# Swaps in a minibinder against a SegE-like GIY-YIG protein

The target was the putative endonuclease SegE-like GIY-YIG domain-containing protein from Enterobacteriaceae.

Target sequence, possibly a single domain: MVDWLYSPDWSEDDITCGRYAGFVYVFFFPDTEEKYIGVKQIYKGIKDAKKIKESSIENGWREYKTSSKRVQDMIDSGMNYTRTILWAFPTMTEANYAEAMLIMIHSLDYNILNMAMMSKCRLPKGEQQRKMRGIIQTIEGWLN

Starting binder sequence: NRERAEQRAALIRQYKDEVRAIFDRFLDARSAGEGSGRELRRRLAAELRRLLPEYQAELRALQ

Modelled complex:
């Protein structure tokens, strides 16, 4: 399993600092230029970073291979790949929303591996709603 | 040919713009209290499911 890469301004310390509940990521296969977009909850049972405690247990994000059987098979067959954490969010509502938006934006790209139709996602509110457009624009700049 | 490839790229860009607009519109509606969160999620999903096949058909017509 290759190490996680991090988008600019992000690091492993950020993921585990207690400010984030989940992150969106991309797996990229350079030989075929294929990509898979996903989301991962950082701590078991914790959907809001305000509920993170010292006793909280990590949700296996460090060794995560995605829920996609096709991506797992590509990795297990020995294909060259990278995995990059794109952005972390204080709530899983925000993380799931960002994933859904990114998957739908890229659904007509010939090199997208995501086969699933958009899962229903909750709509974020408040300050995070106001920031979401800028976050997606930043991520899109990194993915393109 | 080059002209057809440019037409496909333009159509994909238009699709992406519409997807972003749909998501933003429902996010704004949620913040404005225009219906329940569950109802808005259902409508968002329905609009996206309607949009995607329309663009797929247009792309096939350009092959």
């Amino acid at each position: 399993m290759v190490d996680w890469l991090y988008s600019p301004d992000w690091s492993e310390d950020d993921i585990t600092c207690g400010r984030y509940a989940g992150f969106v990521y991309v797996f990229f296969f350079p030989d075929t230029e294929e990509k898979y977009i996903g989301v991962k909850q950082i701590y078991k049972g914790i959907k809001d970073a305000k509920k993170i405690k010292e006793s909280s247990i990590e949700n296996g994000w460090r060794e995560y291979k995605t829920s996609s059987k096709r991506v797992q098979d590509m990795i297990d067959s020995g294909m060259n790949y990278t995995r990059t954490i794109l952005w972390a969010f204080p709530t899983m509502t925000e993380a799931n929303y960002a994933e859904a938006m990114l998957i739908m934006i890229h659904s007509l790209d010939y090199n997208i591996l995501n086969m699933a139709m958009m899962s229903k996602c909750r709509l974020p509110k408040g300050e995070q709603q106001r920031k979401m457009r800028g976050i997606i624009q930043t991520i899109e700049g990194w993915l393109n | 040919n080059r002209e057809r490839a440019e037409q496909r790229a333009a159509l994909i860009r238009q699709y992406k713009d519409e997807v972003r607009a749909i998501f933003d519109r429902f996010l704004d509606a949620r913040s404005a209290g225009e219906g329940s969160g569950r109802e808005l999620r259902r409508r968002l999903a329905a609009e996206l499911r309607r949009l995607l096949p329309e663009y797929q058909a247009e792309l096939r017509a350009l092959q």

None of these binders was made or assayed, so all structures and effects on binding are predictions.

## Step 1: p.Arg49Met

Replacing Arg49 in the binder's second helix with methionine lowered predicted affinity, and the starting design remained the parent. Arginine had only grazed target Met118, whereas methionine lay against target Met104. Binder Ala45 gained contact with target Met118, but binder Phe23 and Arg41 lost their packing on target Ala100 and Arg122, respectively. Those losses may have outweighed the gains.

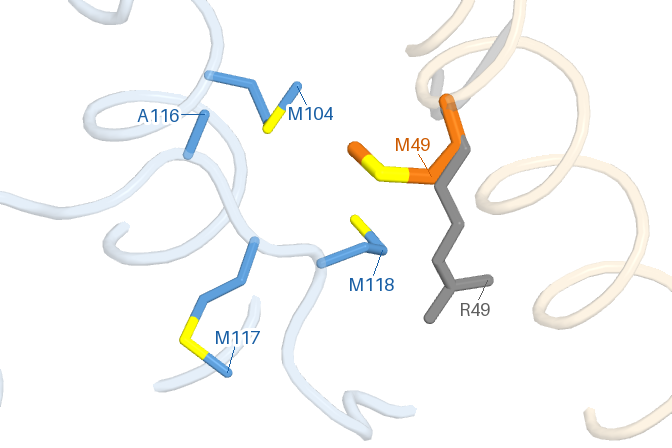
The p.Arg49Met swap, with the old side chain in gray, the new one in orange, and target Met104, Ala116, Met117 and Met118 in blue. Dashes in these pictures mark polar contacts in a single prediction; a bond that most other predictions lack is treated as absent in the text.

## Step 2: p.Gly37Asn

With asparagine in place of Gly37 in the second helix, the modelled interaction got stronger, and this design became the parent. Glycine had made no lasting contact. Asparagine rested against target Arg122 and Leu123 and hydrogen-bonded to the latter's backbone. Loops often leave backbone groups free for a short polar side chain, which plausibly explained the gain.

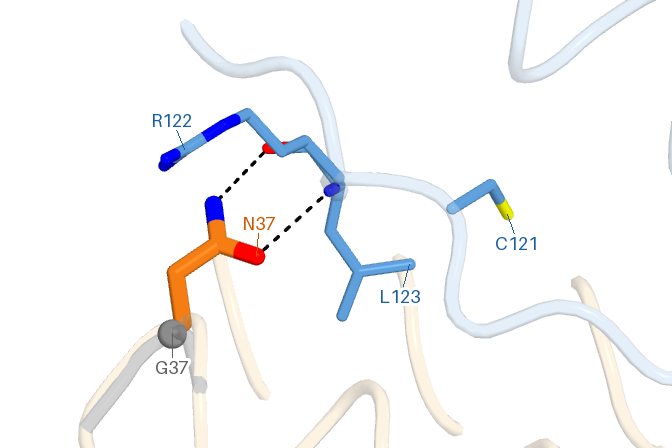
The p.Gly37Asn swap beside target Cys121, Arg122 and Leu123.

## Step 3: p.Ser31Thr

Threonine at binder position 31, in the first helix, ranked about level with the parent and was not kept. Serine had hydrogen-bonded to target Gln129, while threonine only brushed target Lys125, Gly126 and Gln129. That bond apparently contributed little.

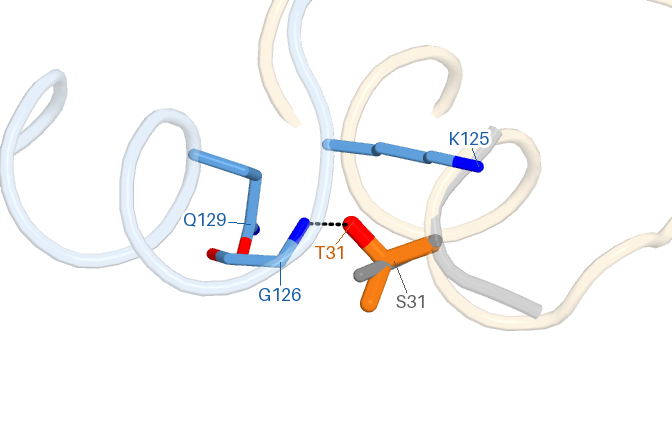
The p.Ser31Thr swap with target Lys125, Gly126 and Gln129.

## Step 4: p.Arg49Met

On the parent carrying Asn37, methionine at position 49 ranked far lower and was dropped. Arginine had packed against target Met118, a contact that binder Leu52 also lost. Methionine instead met target Leu5 and Thr82, outside the usual site, suggesting a shift in how the binder sat.

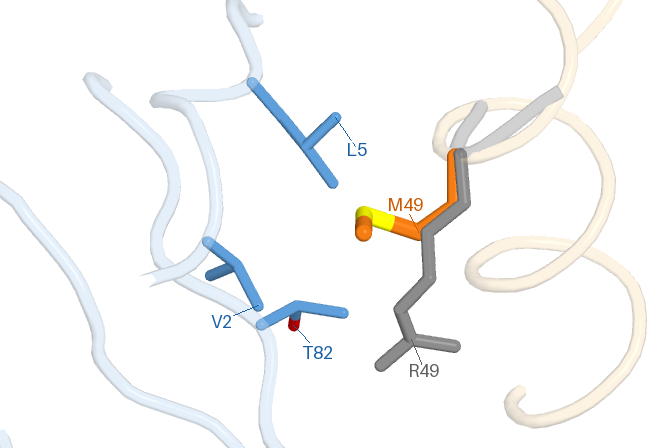
The p.Arg49Met swap with target Val2, Leu5 and Thr82, the old binder superimposed on the new pose.

## Step 5: p.Phe23Met

Exchanging Phe23 in the first helix for methionine was computed to be unfavorable, so the parent stood. Phenylalanine had contacted target Tyr97, Ala100, Met101 and Met104, with a backbone hydrogen bond to Tyr97. Methionine retained only Met101, and binder Leu52 lost target Met118. A flexible chain probably could not cover this hydrophobic patch as the broad ring had.

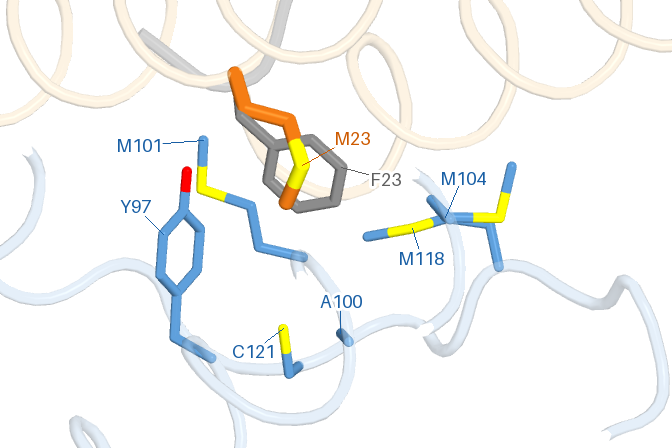
The p.Phe23Met swap among target Tyr97, Ala100, Met101 and Met104.

## Step 6: p.Phe23Val

Predicted affinity was far lower with valine at binder position 23, and the swap was discarded. The binder could not be placed reliably, leaving no new contacts to interpret. Valine was probably too short to span the ring's patch from target Tyr97 to Met104, and its branching is also less suited to a helix.

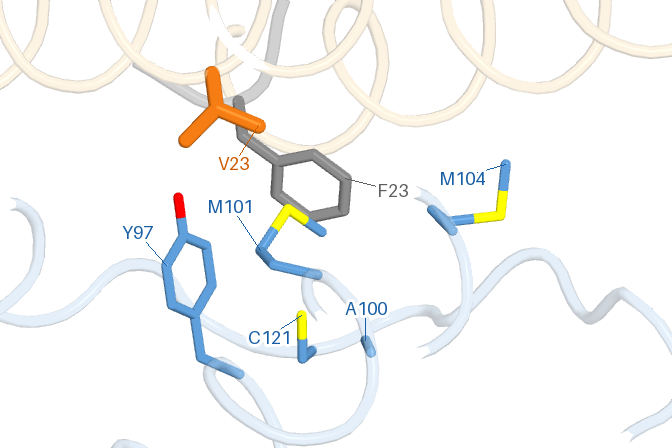
The p.Phe23Val swap among target Tyr97, Ala100, Met101 and Met104.

## Step 7: p.Arg49His

Histidine in place of binder Arg49 weakened the modelled interaction and was not carried forward. Both side chains lay against target Met118, so the contacts did not explain the decline.

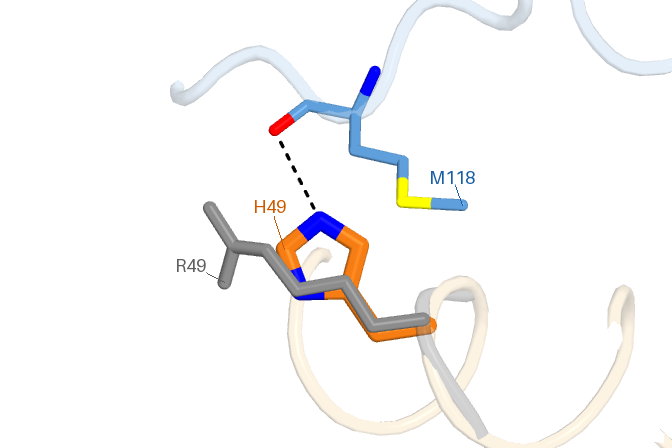
The p.Arg49His swap next to target Met118.

## Step 8: p.Lys16Arg

The design with arginine for Lys16, in the first helix, ranked far lower and was set aside. Arginine preserved lysine's packing on target Ile105 and salt bridge to target Asp109. It added a hydrogen bond to target Asn144 but also approached the positive charge of target Lys35.

Elsewhere, binder Tyr15 gained a hydrogen bond to target Ser107, and binder Gln56 reached target Leu108. Binder Asn37 and Leu52 lost their packing on target Arg122 and Met118, respectively. Charge repulsion and these losses may have cost more than the new contacts returned.

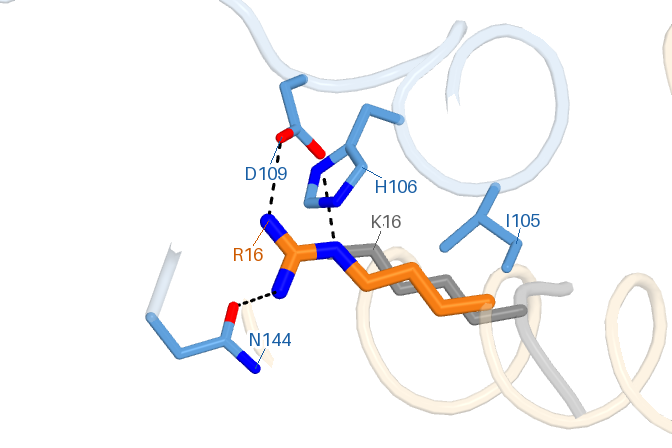
The p.Lys16Arg swap with target Ile105, His106, Asp109 and Asn144.

## Step 9: p.Arg41Ser

Serine in place of Arg41 in the second helix raised predicted affinity, and it joined Asn37 in the new parent. Arginine had lain along target Lys120, Cys121 and Arg122, close to the like charge of Arg122. Serine instead hydrogen-bonded to the backbone of target Cys121.

Binder Arg20 also gained a salt bridge to target Glu140, while binder Phe26 and Ala45 settled against target Leu123 and Lys120, respectively. Removing a positive charge from beside this basic loop probably let the binder seat better.

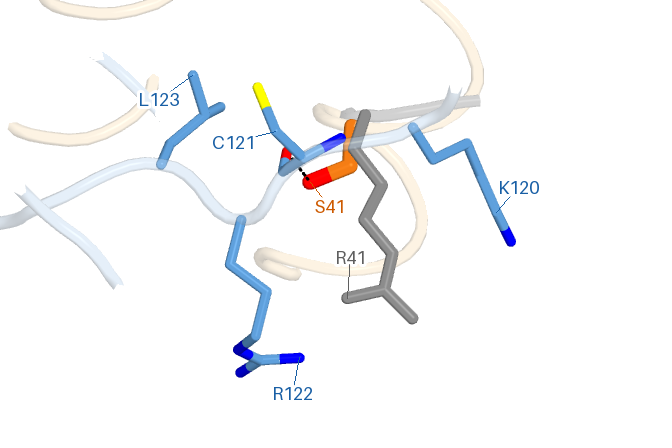
The p.Arg41Ser swap alongside target Lys120, Cys121, Arg122 and Leu123.

## Step 10: p.Arg49Met

With Asn37 and Ser41 in the parent, methionine at position 49 left predicted affinity about the same and was not adopted. Arginine's hydrogen bond to the backbone of target Met118 gave way to packing on that residue, and binder Arg42 and Ala45 lost their packing on target Lys120. The same swap had ranked lower on earlier parents, so its cost seemed to depend on the surrounding sequence.

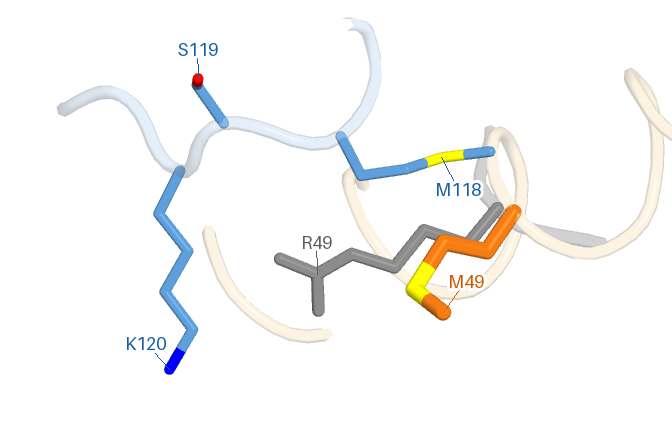
The p.Arg49Met swap near target Met118, Ser119 and Lys120.

## Step 11: p.Asp24Asn

Changing Asp24 in the first helix to asparagine was computed to be roughly neutral, and aspartate stayed. The salt bridge to target Arg133 disappeared, but the packing and backbone hydrogen bond with it survived. Binder Leu44 gained target Tyr97 as binder Phe26 lost target Leu123. The charge at position 24 appeared dispensable.

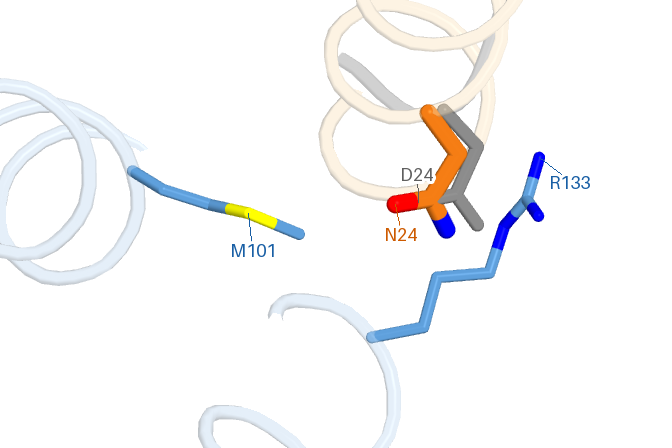
The p.Asp24Asn swap with target Met101 and Arg133.

## Step 12: p.Tyr15Gln

Glutamine for Tyr15 in the first helix made the modelled interaction much weaker and was rejected. Tyrosine had packed against target Met104 and Leu108 and hydrogen-bonded to the Met104 backbone. No dependable binding geometry emerged with glutamine, which can form hydrogen bonds but presumably lacked the ring's packing surface.

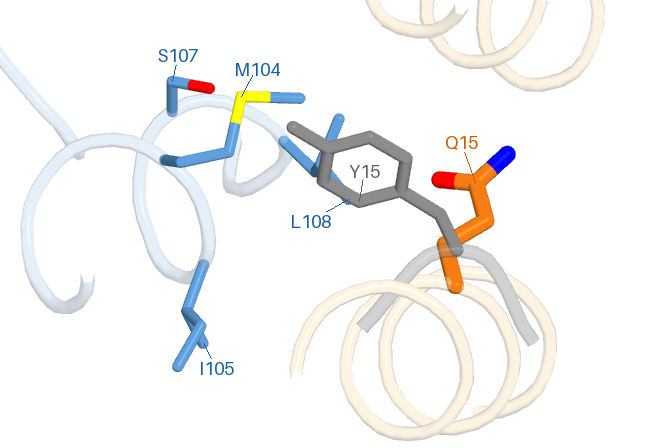
The p.Tyr15Gln swap with target Met104, Ile105, Ser107 and Leu108.

## Step 13: p.Asn37Asp

The ranking hardly moved when binder Asn37 became aspartate, and the parent was retained. Aspartate gained a salt bridge to target Arg122 and stopped packing on target Leu123, but kept the hydrogen bond to its backbone. That shared bond may have mattered more than charge.

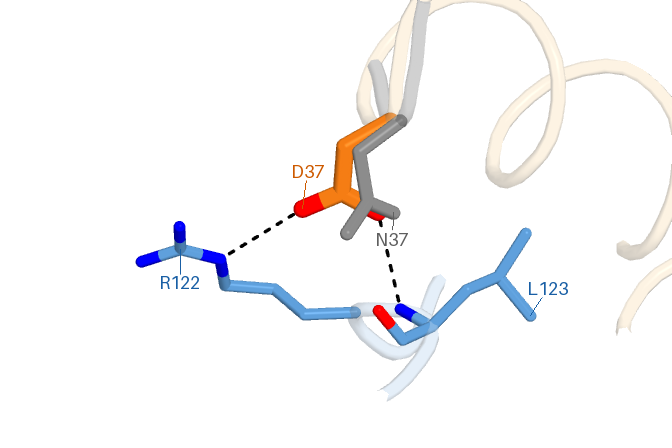
The p.Asn37Asp swap beside target Arg122 and Leu123.

## Step 14: p.Ser31His

Histidine at binder position 31 made no clear difference to predicted affinity and was not kept. In this parent, serine rested against target Gln129, while histidine merely skimmed target Lys125, Gly126 and Gln129. As with threonine, the position seemed peripheral.

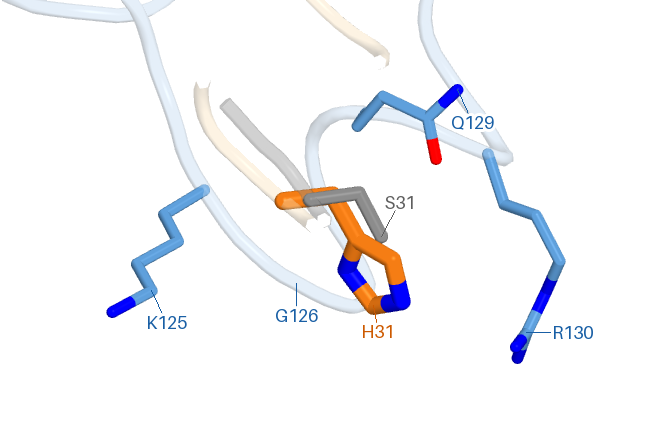
The p.Ser31His swap near target Lys125, Gly126, Gln129 and Arg130.

## Step 15: p.Ser41Glu

Glutamate in place of binder Ser41 ranked about the same, so serine remained. The hydrogen bond moved from the backbone of target Cys121 to that of target Leu123, and glutamate packed against target Arg122 and Leu123. Binder Arg30 also bonded to the Leu123 backbone, while binder Asn37 lost its contacts with both residues. One grip on the loop seemed to have replaced another.

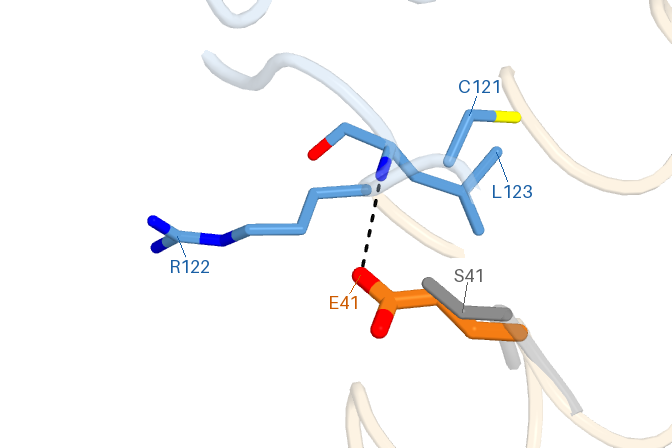
The p.Ser41Glu swap alongside target Cys121, Arg122 and Leu123.

## Step 16: p.Leu48Trp

Predicted affinity fell when Leu48 in the second helix became tryptophan, and the swap was dropped. Tryptophan kept leucine's contact with target Met104 and extended to target Ala116, Met117 and Met118. Binder Leu44 also reached target Met104.

However, binder Phe23 lost its backbone hydrogen bond to target Tyr97 and its packing on target Ala100, and binder Phe26 lost target Leu123. The bulky ring may have gained its contacts by displacing more valuable ones.

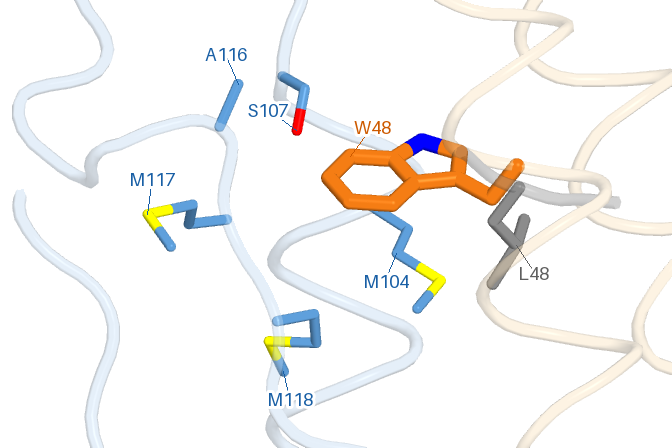
The p.Leu48Trp swap among target Met104, Ala116, Met117 and Met118.

## Step 17: p.Ala45Gly

Trimming Ala45 in the second helix to glycine left the modelled interaction essentially unchanged, and the parent stood. Alanine had rested on target Lys120, whereas glycine only grazed target Met118. The methyl group's contact was apparently minor.

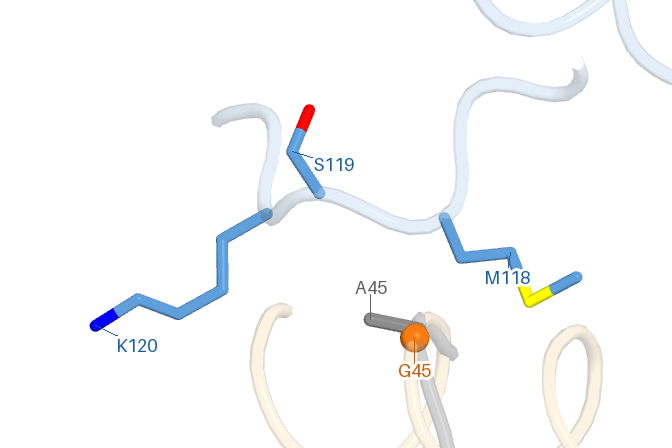
The p.Ala45Gly swap near target Met118, Ser119 and Lys120.

## Step 18: p.Arg49Glu

Reversing the charge of binder Arg49 with glutamate was computed to be about neutral and was not carried forward. The hydrogen bond to the backbone of target Met118 vanished, and glutamate found no consistent partner. Binder Ala45 lost target Lys120, while binder Arg30 gained a hydrogen bond to the backbone of target Leu123, perhaps compensating.

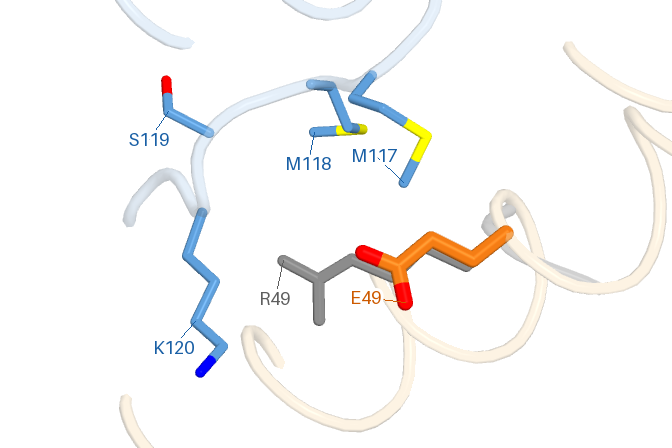
The p.Arg49Glu swap with target Met117, Met118, Ser119 and Lys120.

## Step 19: p.Tyr15Arg

Arginine in place of binder Tyr15 ranked far lower, leaving the parent unchanged. As with glutamine, there was no trustworthy placement of the binder to inspect. Both results suggested that a flexible polar chain could not replace the ring against target Met104 and Leu108.

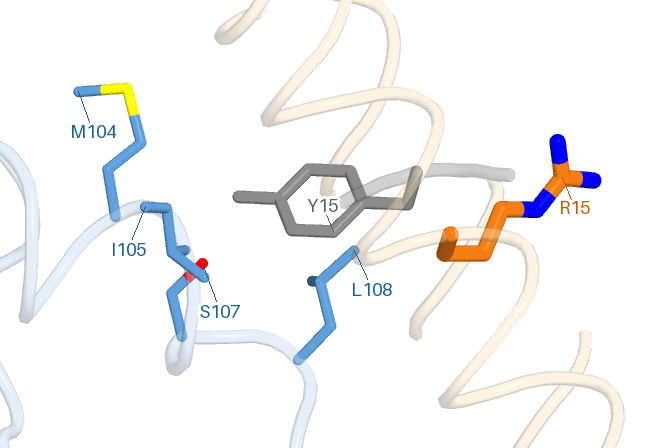
The p.Tyr15Arg swap with target Met104, Ile105, Ser107 and Leu108.

## The resulting design

The best design carried p.Gly37Asn and p.Arg41Ser. It ranked higher than the starting binder, and its interface was predicted with confidence.

Final binder sequence: NRERAEQRAALIRQYKDEVRAIFDRFLDARSAGEGSNRELSRRLAAELRRLLPEYQAELRALQ

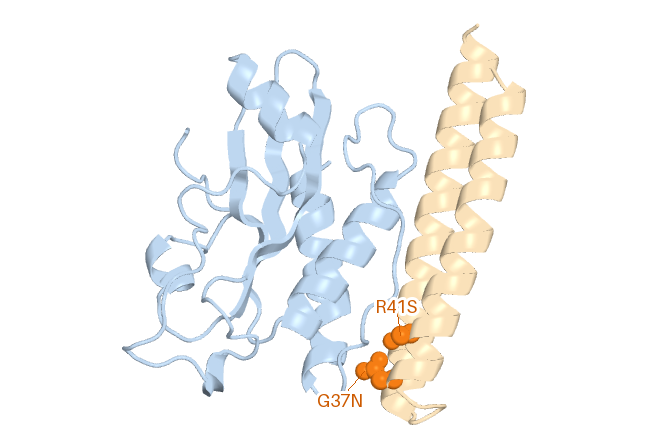
The whole final complex, with the target in pale blue, the binder in pale orange and the side chains that differ from the start as orange spheres.

## What this target wants from a binder

The predictions favored aromatic anchors on the binder's first helix: Tyr15 against target Met104 and Leu108, and Phe23 across target Tyr97, Ala100, Met101 and Met104. Every replacement tried at these positions ranked lower, though none was aromatic. Beside target Asp109, lysine at binder position 16 was strongly preferred to arginine. Binder Val19, Leu27, Leu40, Leu52, Tyr55 and Leu59 supplied further hydrophobic contacts but were never varied.

Along the target's basic loop from Lys120 to Lys125, the predictions favored neutral polar or acidic side chains able to hydrogen-bond to its backbone. Asparagine or aspartate served at binder position 37, and serine or glutamate at 41, with no clear bonus for negative charge. Binder positions 24, 31 and 45 tolerated the swaps tried. Position 49 did so only once Ser41 was present, and nothing tried there outranked arginine.

The predictions argued against removing either aromatic anchor, placing arginine at binder position 16 or 41, or enlarging binder Leu48 to tryptophan. Added contacts did not reliably raise predicted affinity, particularly when existing ones were lost in exchange.